# Mutating an antibody Fv against a DUF2493 protein

The target was a DUF2493 domain-containing protein from Planctomycetales, possibly represented here by one domain of a longer chain.

Target sequence: MKVLVCGSRGWTRKDLIFDQLQLLEGEVIVIHGAARGADTHAGEVAEELNFDVFACPADWKRYGRAAGIIRNRQMLDDYQPELVLAFVRNWGRSPGSRHTVDLALQRGLDVRVFDEAGPLEVEL

Starting antibody Fv: VH: EVQLQQSGAELVRAGSSVKMSCKASGYTFTDYLMNWVKQRPGQGLEWIGYINADNGDTKYNEKFKGKTTLTVDKSSSTAYMQLRSLTSEDSAVYFCAREPPDENEFFFDYWGQGTTLTVSS VL: DISMTQGTSSLSARLGDRVTISCRASQDVEKFLNWYQQKPDGTVSLLIYYSDVLESGVPSRFSGSGSGTDYSLTISTLEQEDIATYFCQQGFSDVLTFGGGTKLEIK

Here is the predicted structure of the unmutated complex.
């Protein structure tokens, strides 16, 4: 099972990421964008759970400021995850996570969004 | 308080060069990108390029390559833009503008007051 | 380059009116669309980023909306200090481009 994790740079609740990742069964691969916060914590939690990890840093040298936007699309297109998990401190002020979730919903993927208080309902 | 203080108005002859400055205060200069934007009278805004204040890496709008050189002086928290081979088309107001370093934030959150350049023949 | 078209170059309205300024991109910019205000003295400030996120310190009478190629900036109740030129800007491509601006005047 391939799961993409995204979210806020200020996300600190590794325990909430752990709670979601530990529920996954079988051989799990965690994909993340290598940013601070949710991405880095997802990688750490995946290692603790003995899951494989693919870190996908943005290529600033090649794409400049568009690098993050391009990387988010590439994660979906190249890895084709079955599940997207987003961990955001403030959904309304999280452009990168909102963009990744929008792309995933357009692809008909299973998407789950959380803030520090729990699951959020999001629509395309 | 974040401030970007730009150098004063310039009146220069066609064919010469000019170097204008943008002094930053109220934040950690090396944590942000510095962009430059051109505004001709009665016209819109054109993005010129940016410089990474930490490592000096630059990106230019292709239209301004060869015309423009961006540099920084970290010790004075100052960004510079040099324009060369000036023509009347270079007469404009030039802004410096700060860009947050977050790969998910794609805007200019603080702007300098602008430097007016007038190129005479 | 992605071209940005603002529906009018100037707009007149009365104090207290609801004002909407439009912006169209030549391709889908996926909500990476920002709004700037330039006051008559030349001062430029950020109002809105990512189509609808209000920058800190910006009055709540300002709002943004849109997706795809079509975006708008709304001032719910026009005030004297809102006399300015408003620019949209796409942050989707590596080469940033601005709309031509909409100058807002009070009748």
């Amino acid at each position: 099972m391939k799961v993409l994790v995204c979210g806020s740079r200020g996300w600190t609740r590794k325990d909430l990421i752990f709670d979601q990742l530990q529920l996954l069964e079988g051989e799990v691969i965690v994909i993340h964008g290598a940013a601070r916060g949710a991405d880095t914590h997802a990688g750490e939690v995946a290692e603790e759970l003995n899951f494989d990890v693919f870190a996908c840093p943005a290529d600033w040298k090649r794409y400049g400021r568009a690098a993050g936007i391009i990387r988010n699309r590439q994660m979906l297109d190249d890895y084709q995850p079955e599940l997207v998990l987003a961990f955001v401190r403030n959904w309304g002020r999280s452009p990168g996570s909102r963009h990744t979730v929008d792309l995933a919903l357009q692809r008909g993927l299973d998407v789950r969004v959380f803030d520090e208080a729990g699951p959020l309902e999001v629509e395309l | 308080e974040v401030q970007l203080q730009q150098s004063g108005a310039e009146l220069v002859r066609a064919g010469s060069s000019v170097k204008m400055s943008c002094k930053a205060s109220g934040y950690t200069f090396t944590d942000y990108l510095m962009n430059w934007v051109k505004q001709r009278p009665g016209q819109g805004l054109e993005w010129i390029g940016y410089i990474n204040a930490d490592n000096g890496d630059t990106k230019y709008n292709e239209k301004f390559k060869g015309k423009t050189t961006l540099t920084v002086d970290k010790s004075s928290s100052t960004a510079y833009m040099q324009l060369r081979s000036l023509t009347s088309e270079d007469s404009a107001v030039y802004f410096c503008a700060r860009e947050p370093p977050d790969e998910n934030e794609f805007f200019f959150d603080y702007w300098g007051q602008g430097t007016t350049l007038t190129v005479s023949s | 380059d992605i071209s940005m078209t603002q529906g009018t170059s100037s707009l007149s309205a009365r104090l207290g009116d609801r004002v909407t300024i439009s912006c169209r991109a030549s391709q889908d910019v996926e909500k990476f669309l920002n709004w700037y205000q330039q006051k008559p003295d030349g001062t430029v400030s950020l109002l809105i980023y990512y189509s609808d996120v209000l920058e800190s310190g910006v009055p709540s009478r300002f709002s943004g909306s849109g997706s795809g190629t079509d975006y708008s900036l709304t001032i719910s109740t026009l005030e004297q200090e809102d006399i300015a030129t408003y620019f949209c800007q796409q942050g989707f491509s590596d080469v940033l481009t601005f709309g031509g601006g909409t100058k807002l005047e009070i009748k």

The site comprised helical residues, including Trp60, Ile69, Arg71, Arg98 and His99, and loop residues such as Arg9, Arg65 and Arg93. Target residues carry no prefix, whereas H: and L: mark the binder's heavy and light chains, each numbered sequentially.

All structures and binding effects described here, however plausible, were computed rather than measured. Each candidate was made from, and compared with, the best design up to that point, termed the reference.

## H:Glu103Ile

After H:Glu103Ile, the predicted affinity for the target was lower. In CDR-H3, the glutamate had rested against Trp60 and formed a salt bridge with Arg71. Isoleucine touched Trp60 and Gly68, but this nonpolar contact apparently could not replace the charge pair.

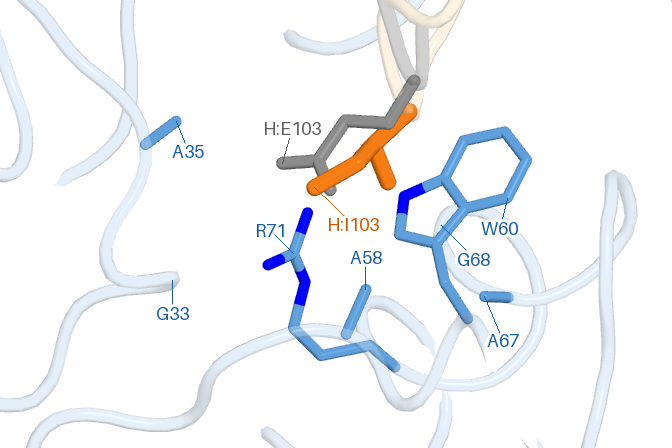
H:Glu103Ile near Trp60, Gly68 and Arg71, with the old side chain in gray, the new one in orange and target residues in blue. Here and below, any dashes link polar atoms that lie close in one sampled model; the description keeps to bonds found in a majority of the models.

## H:Glu99Arg

The H:Glu99Arg substitution greatly reduced the predicted affinity. A salt bridge from CDR-H3 to Arg65 gave way to two neighboring positive charges, and H:Asn35 lost its hydrogen bond to the same arginine. Repulsion in place of attraction probably explained the loss.

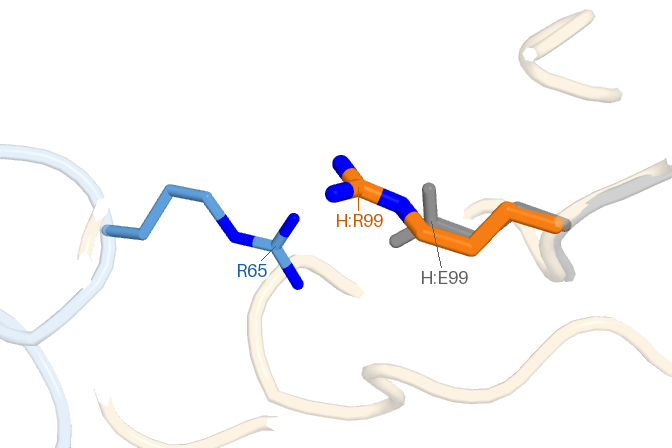
H:Glu99Arg beside Arg65, with the old binder laid onto the new pose.

## H:Glu99Ile + L:Tyr50Glu

The H:Glu99Ile + L:Tyr50Glu variant lost much of its predicted affinity, and no reliable complex could be modelled. It lacked both the partner charge for Arg65 and the CDR-L2 tyrosine that had lain against Pro95, Arg98 and His99 and hydrogen-bonded to the His99 backbone. Either loss could have been responsible.

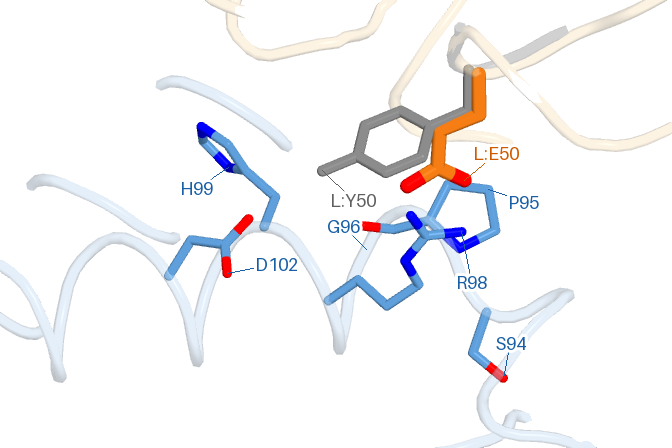
L:Tyr50Glu near Pro95, Arg98 and His99, with the variant laid onto the earlier design's pose.

## H:Glu105Lys

After H:Glu105Lys, the computed affinity was higher, and this candidate became the reference. Neither residue at this CDR-H3 position made a steady target contact, but H:Glu103 gained a salt bridge with Arg9. The effect was presumably indirect, perhaps through relief of repulsion within an acidic loop.

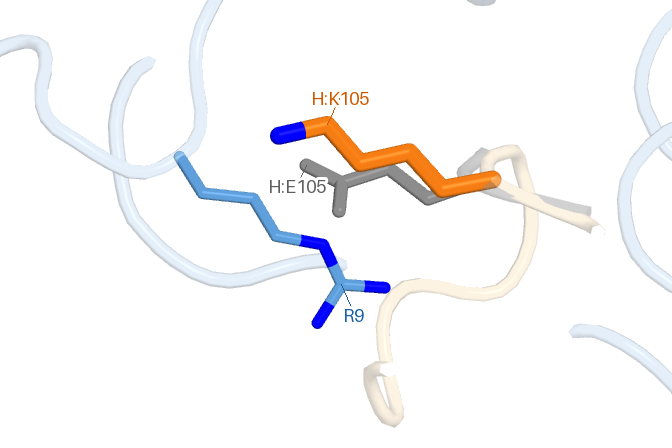
H:Glu105Lys shown with Arg9.

## L:Asp52Gln

The L:Asp52Gln substitution sharply reduced the modelled affinity. The CDR-L2 aspartate had formed a salt bridge with Arg98, which the neutral glutamine only grazed. The H:Glu103 bridge to Arg9 also disappeared. Extra contacts from L:Phe32 and L:Tyr49 did not compensate, suggesting that Arg98 needed an acidic partner.

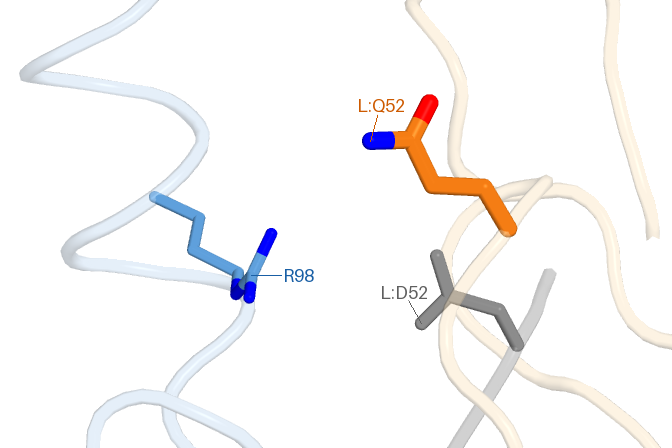
L:Asp52Gln beside Arg98.

## L:Tyr50Trp + L:Asp94Lys

The L:Tyr50Trp + L:Asp94Lys variant suffered a large loss of predicted affinity. Tryptophan still covered Pro95, Arg98 and His99 but lacked the hydrogen bond to the His99 backbone. In CDR-L3, lysine lay against Tyr63, giving up the aspartate's packing on Gly64 and Arg65 and its hydrogen bonds with Arg65. A positive charge near that arginine was plausibly unfavorable, although the two effects could not be separated.

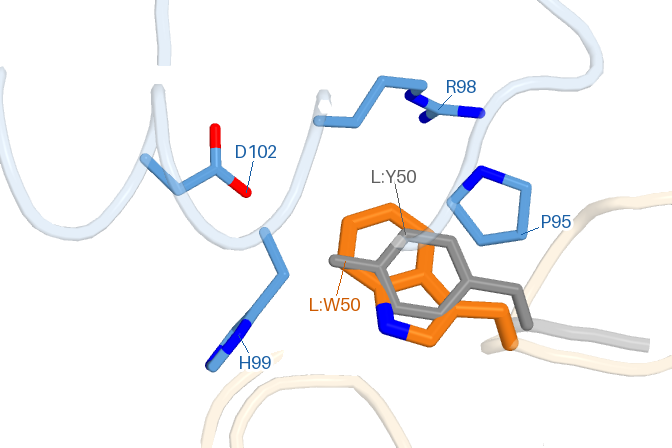
L:Tyr50Trp among Pro95, Arg98, His99 and Asp102.

## H:Glu103His + L:Ser93Tyr

After H:Glu103His + L:Ser93Tyr, the expected affinity was much lower. Histidine touched Trp60 and hydrogen-bonded to Arg9, but the salt bridges to Arg9 and Arg71 were gone. In CDR-L3, serine had brushed Arg65 and Ala66, whereas tyrosine found no steady contact. The missing charge was a likely contributor, though neither mutation was tested alone.

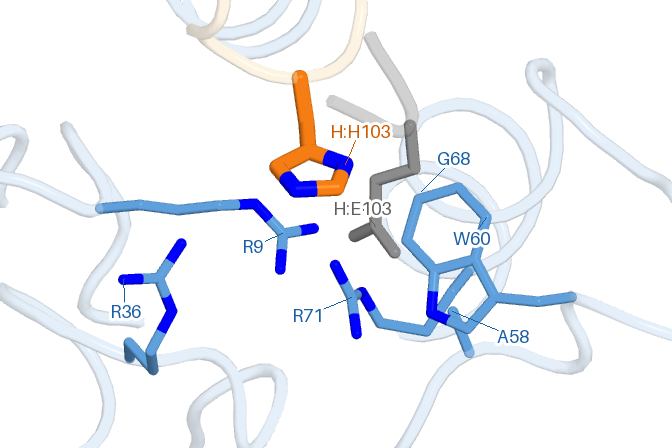
H:Glu103His near Arg9, Trp60 and Arg71.

## L:Leu54Ser

The L:Leu54Ser substitution was roughly neutral with respect to predicted affinity and was not retained. This CDR-L2 residue hydrogen-bonded to Arg93 through its backbone, which serine did equally well.

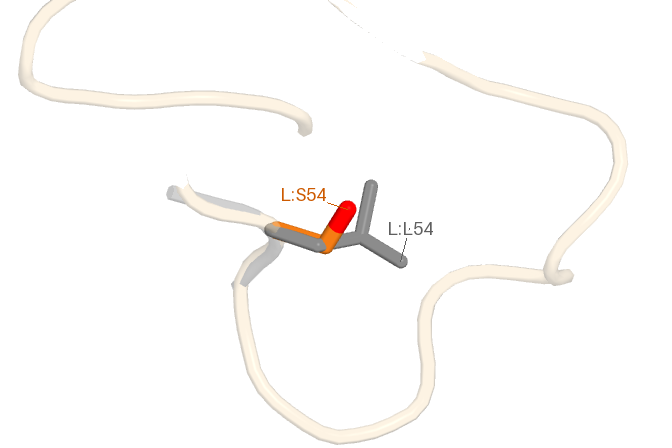
L:Leu54Ser, with no target residue close enough to be drawn.

## H:Glu103Asp

The H:Glu103Asp variant lost a great deal of computed affinity. Aspartate kept the charge but only skimmed Arg9, forfeiting both salt bridges and the packing on Trp60 and Gly68. Being one methylene shorter, it probably could not reach. Together with the isoleucine result, this implied that the position needed both length and negative charge.

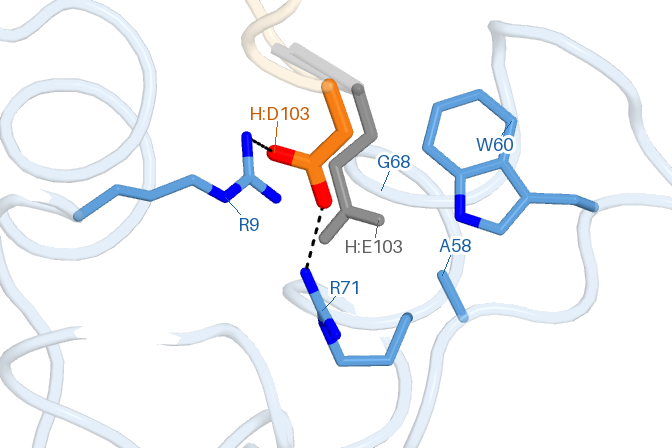
H:Glu103Asp near Arg9, Trp60, Gly68 and Arg71.

## H:Asn104Asp + L:Asp94Glu

After H:Asn104Asp + L:Asp94Glu, the predicted affinity was lower. The CDR-H3 asparagine had packed against Gly96, whereas aspartate made only glancing contact with Arg93, Ser94 and Pro95. The longer acid in CDR-L3 kept one of two hydrogen bonds with Arg65, and L:Val53 and L:Leu54 lost hold of Arg93. Either change may have disturbed a close fit.

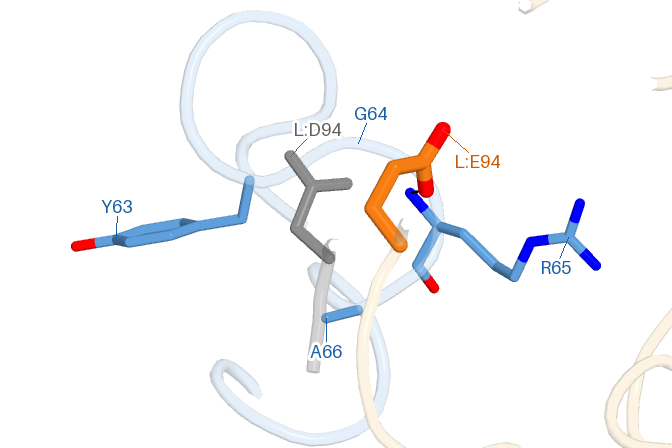
L:Asp94Glu beside Gly64, Arg65 and Ala66.

## L:Phe32Ser + L:Glu55Ile

The L:Phe32Ser + L:Glu55Ile substitutions severely reduced the predicted affinity and left no dependable model of the complex. The CDR-L1 phenylalanine had covered Ile69 and His99, while the CDR-L2 glutamate had scarcely met Arg93. Removal of the ring seemed the likelier cause, but was not isolated.

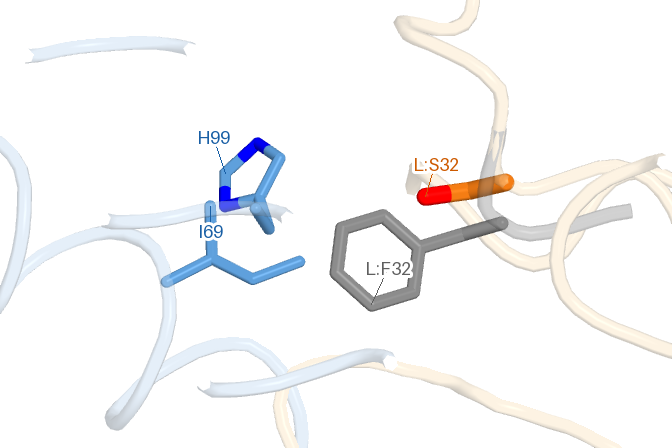
L:Phe32Ser with Ile69 and His99.

## H:Asn52Arg + L:Phe92Val

The H:Asn52Arg + L:Phe92Val variant gained modelled affinity and became the reference, retaining H:Glu105Lys. In CDR-H2, arginine lightly touched Trp60, where asparagine had made no steady contact. In CDR-L3, valine preserved the phenylalanine's contact with Ile69. H:Leu33 replaced H:Glu103 against Trp60, and H:Glu99 now packed on Arg65. This rearrangement may have helped, but neither mutation could be credited individually.

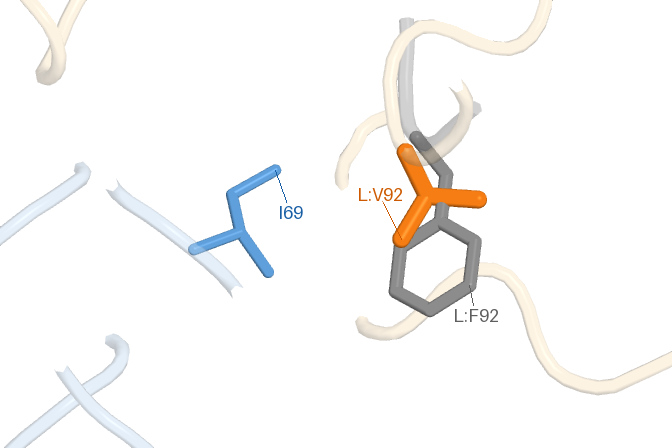
L:Phe92Val beside Ile69.

## H:Tyr50Ser

After H:Tyr50Ser, the computed affinity was lower. The CDR-H2 tyrosine had lain against both Trp60 and Arg65. Serine offered a hydrogen bond to Arg65, and H:Glu103 returned to Trp60 as H:Leu33 left it. A small polar group was apparently a poor exchange for the ring's broad surface.

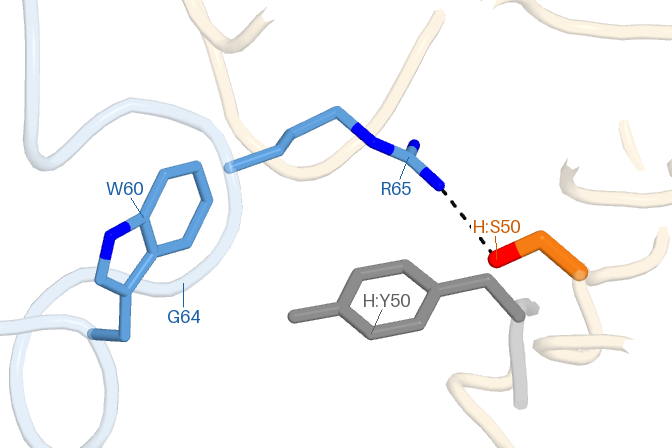
H:Tyr50Ser near Trp60, Gly64 and Arg65.

## L:Leu54Phe + L:Ser56Asn

The L:Leu54Phe + L:Ser56Asn substitutions left the predicted affinity essentially unchanged and were not kept. The backbone hydrogen bond to Arg93 again survived a change of side chain. Asparagine turned the serine's marginal contact with Arg93 into a hydrogen bond, while H:Asp102 lost contact with Arg9. The added bond may have been too exposed to contribute much.

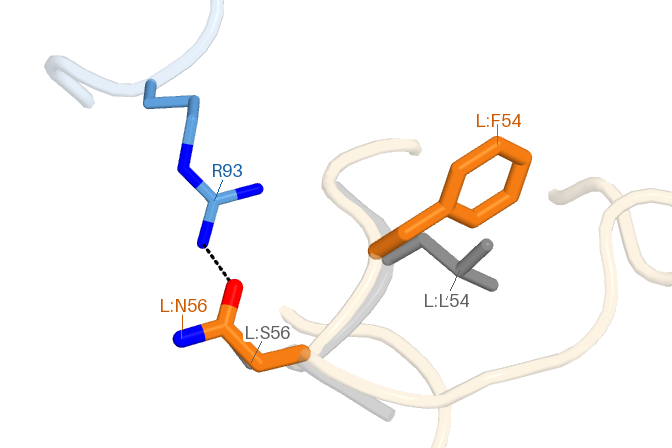
L:Leu54Phe and L:Ser56Asn with Arg93.

## H:Phe106Leu

The H:Phe106Leu variant gained predicted affinity and became the reference. In the preceding reference, this CDR-H3 phenylalanine had packed only on Ile69, whereas leucine reached Arg65, Ala66 and Ile69. H:Asn104 also acquired a hydrogen bond to the Ile69 backbone. Although H:Glu99 and L:Asp94 lost some packing, the smaller, branched side chain probably let the loop settle more closely against the helix.

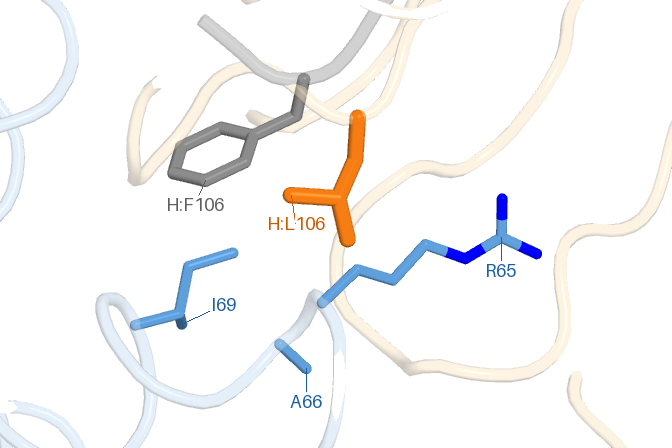
H:Phe106Leu beside Arg65, Ala66 and Ile69.

## H:Tyr50Ser + L:Phe32Val

After H:Tyr50Ser + L:Phe32Val, the expected affinity was far lower. Serine made no steady contact in place of the tyrosine's packing on Trp60 and Arg65, and valine kept Ile69 but lost His99. Hydrogen bonds from H:Asn35 and the L:Asp94 backbone to Arg65, and from H:Asn104 to Ile69, also disappeared. H:Tyr50Ser alone had cost less, albeit in an earlier reference, suggesting that the L:Phe32 ring mattered too.

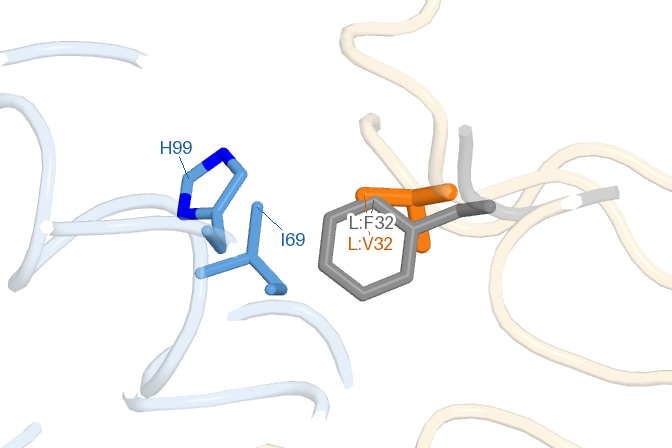
L:Phe32Val with Ile69 and His99.

## The resulting design and the demands of the site

The best design carried H:Asn52Arg + H:Glu105Lys + H:Phe106Leu + L:Phe92Val. Its interface was modelled with confidence, and its predicted affinity was far above that of the starting Fv.

Final sequence: VH: EVQLQQSGAELVRAGSSVKMSCKASGYTFTDYLMNWVKQRPGQGLEWIGYIRADNGDTKYNEKFKGKTTLTVDKSSSTAYMQLRSLTSEDSAVYFCAREPPDENKLFFDYWGQGTTLTVSS VL: DISMTQGTSSLSARLGDRVTISCRASQDVEKFLNWYQQKPDGTVSLLIYYSDVLESGVPSRFSGSGSGTDYSLTISTLEQEDIATYFCQQGVSDVLTFGGGTKLEIK

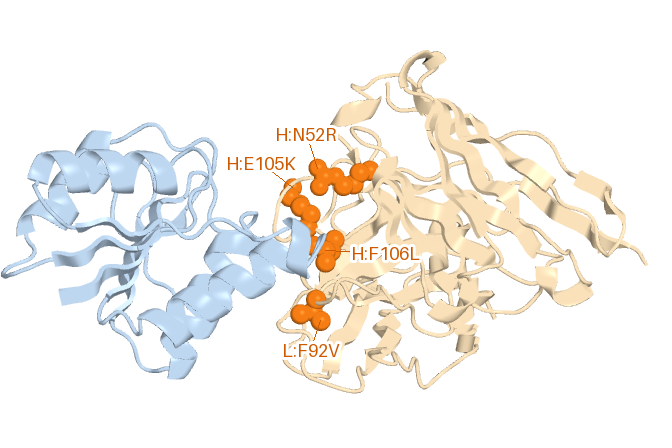
The whole final complex, with the target in pale blue, the binder in pale orange and side chains that differ from the start as orange spheres.

The predictions favored acids placed precisely against the target's arginines: H:Glu99 and L:Asp94 at Arg65, the long H:Glu103 at Arg71, and L:Asp52 at Arg98. L:Glu30 paired with Arg73 and L:Lys31 with the target's Asp102, although neither was varied. Negative charge was not favored everywhere, since lysine outperformed glutamate at H:105, which had no steady target contact.

Around these charge pairs, the models favored aromatic rings from H:Tyr50 on Trp60 and Arg65, L:Phe32 on Ile69 and His99, and L:Tyr50 on Pro95, Arg98 and His99. The evidence for the two light-chain rings came only from paired mutations. Beside Ile69, smaller aliphatic residues served well, with leucine preferred at H:106 and valine accommodated at L:92. L:54, which bound through its backbone, tolerated both small and large side chains.

The changes to avoid, on these predictions, were neutralizing, reversing or shortening the salt-bridging acids, bringing positive charge up to Arg65, and trading the rings at H:50, L:32 or L:50 for small or charged residues.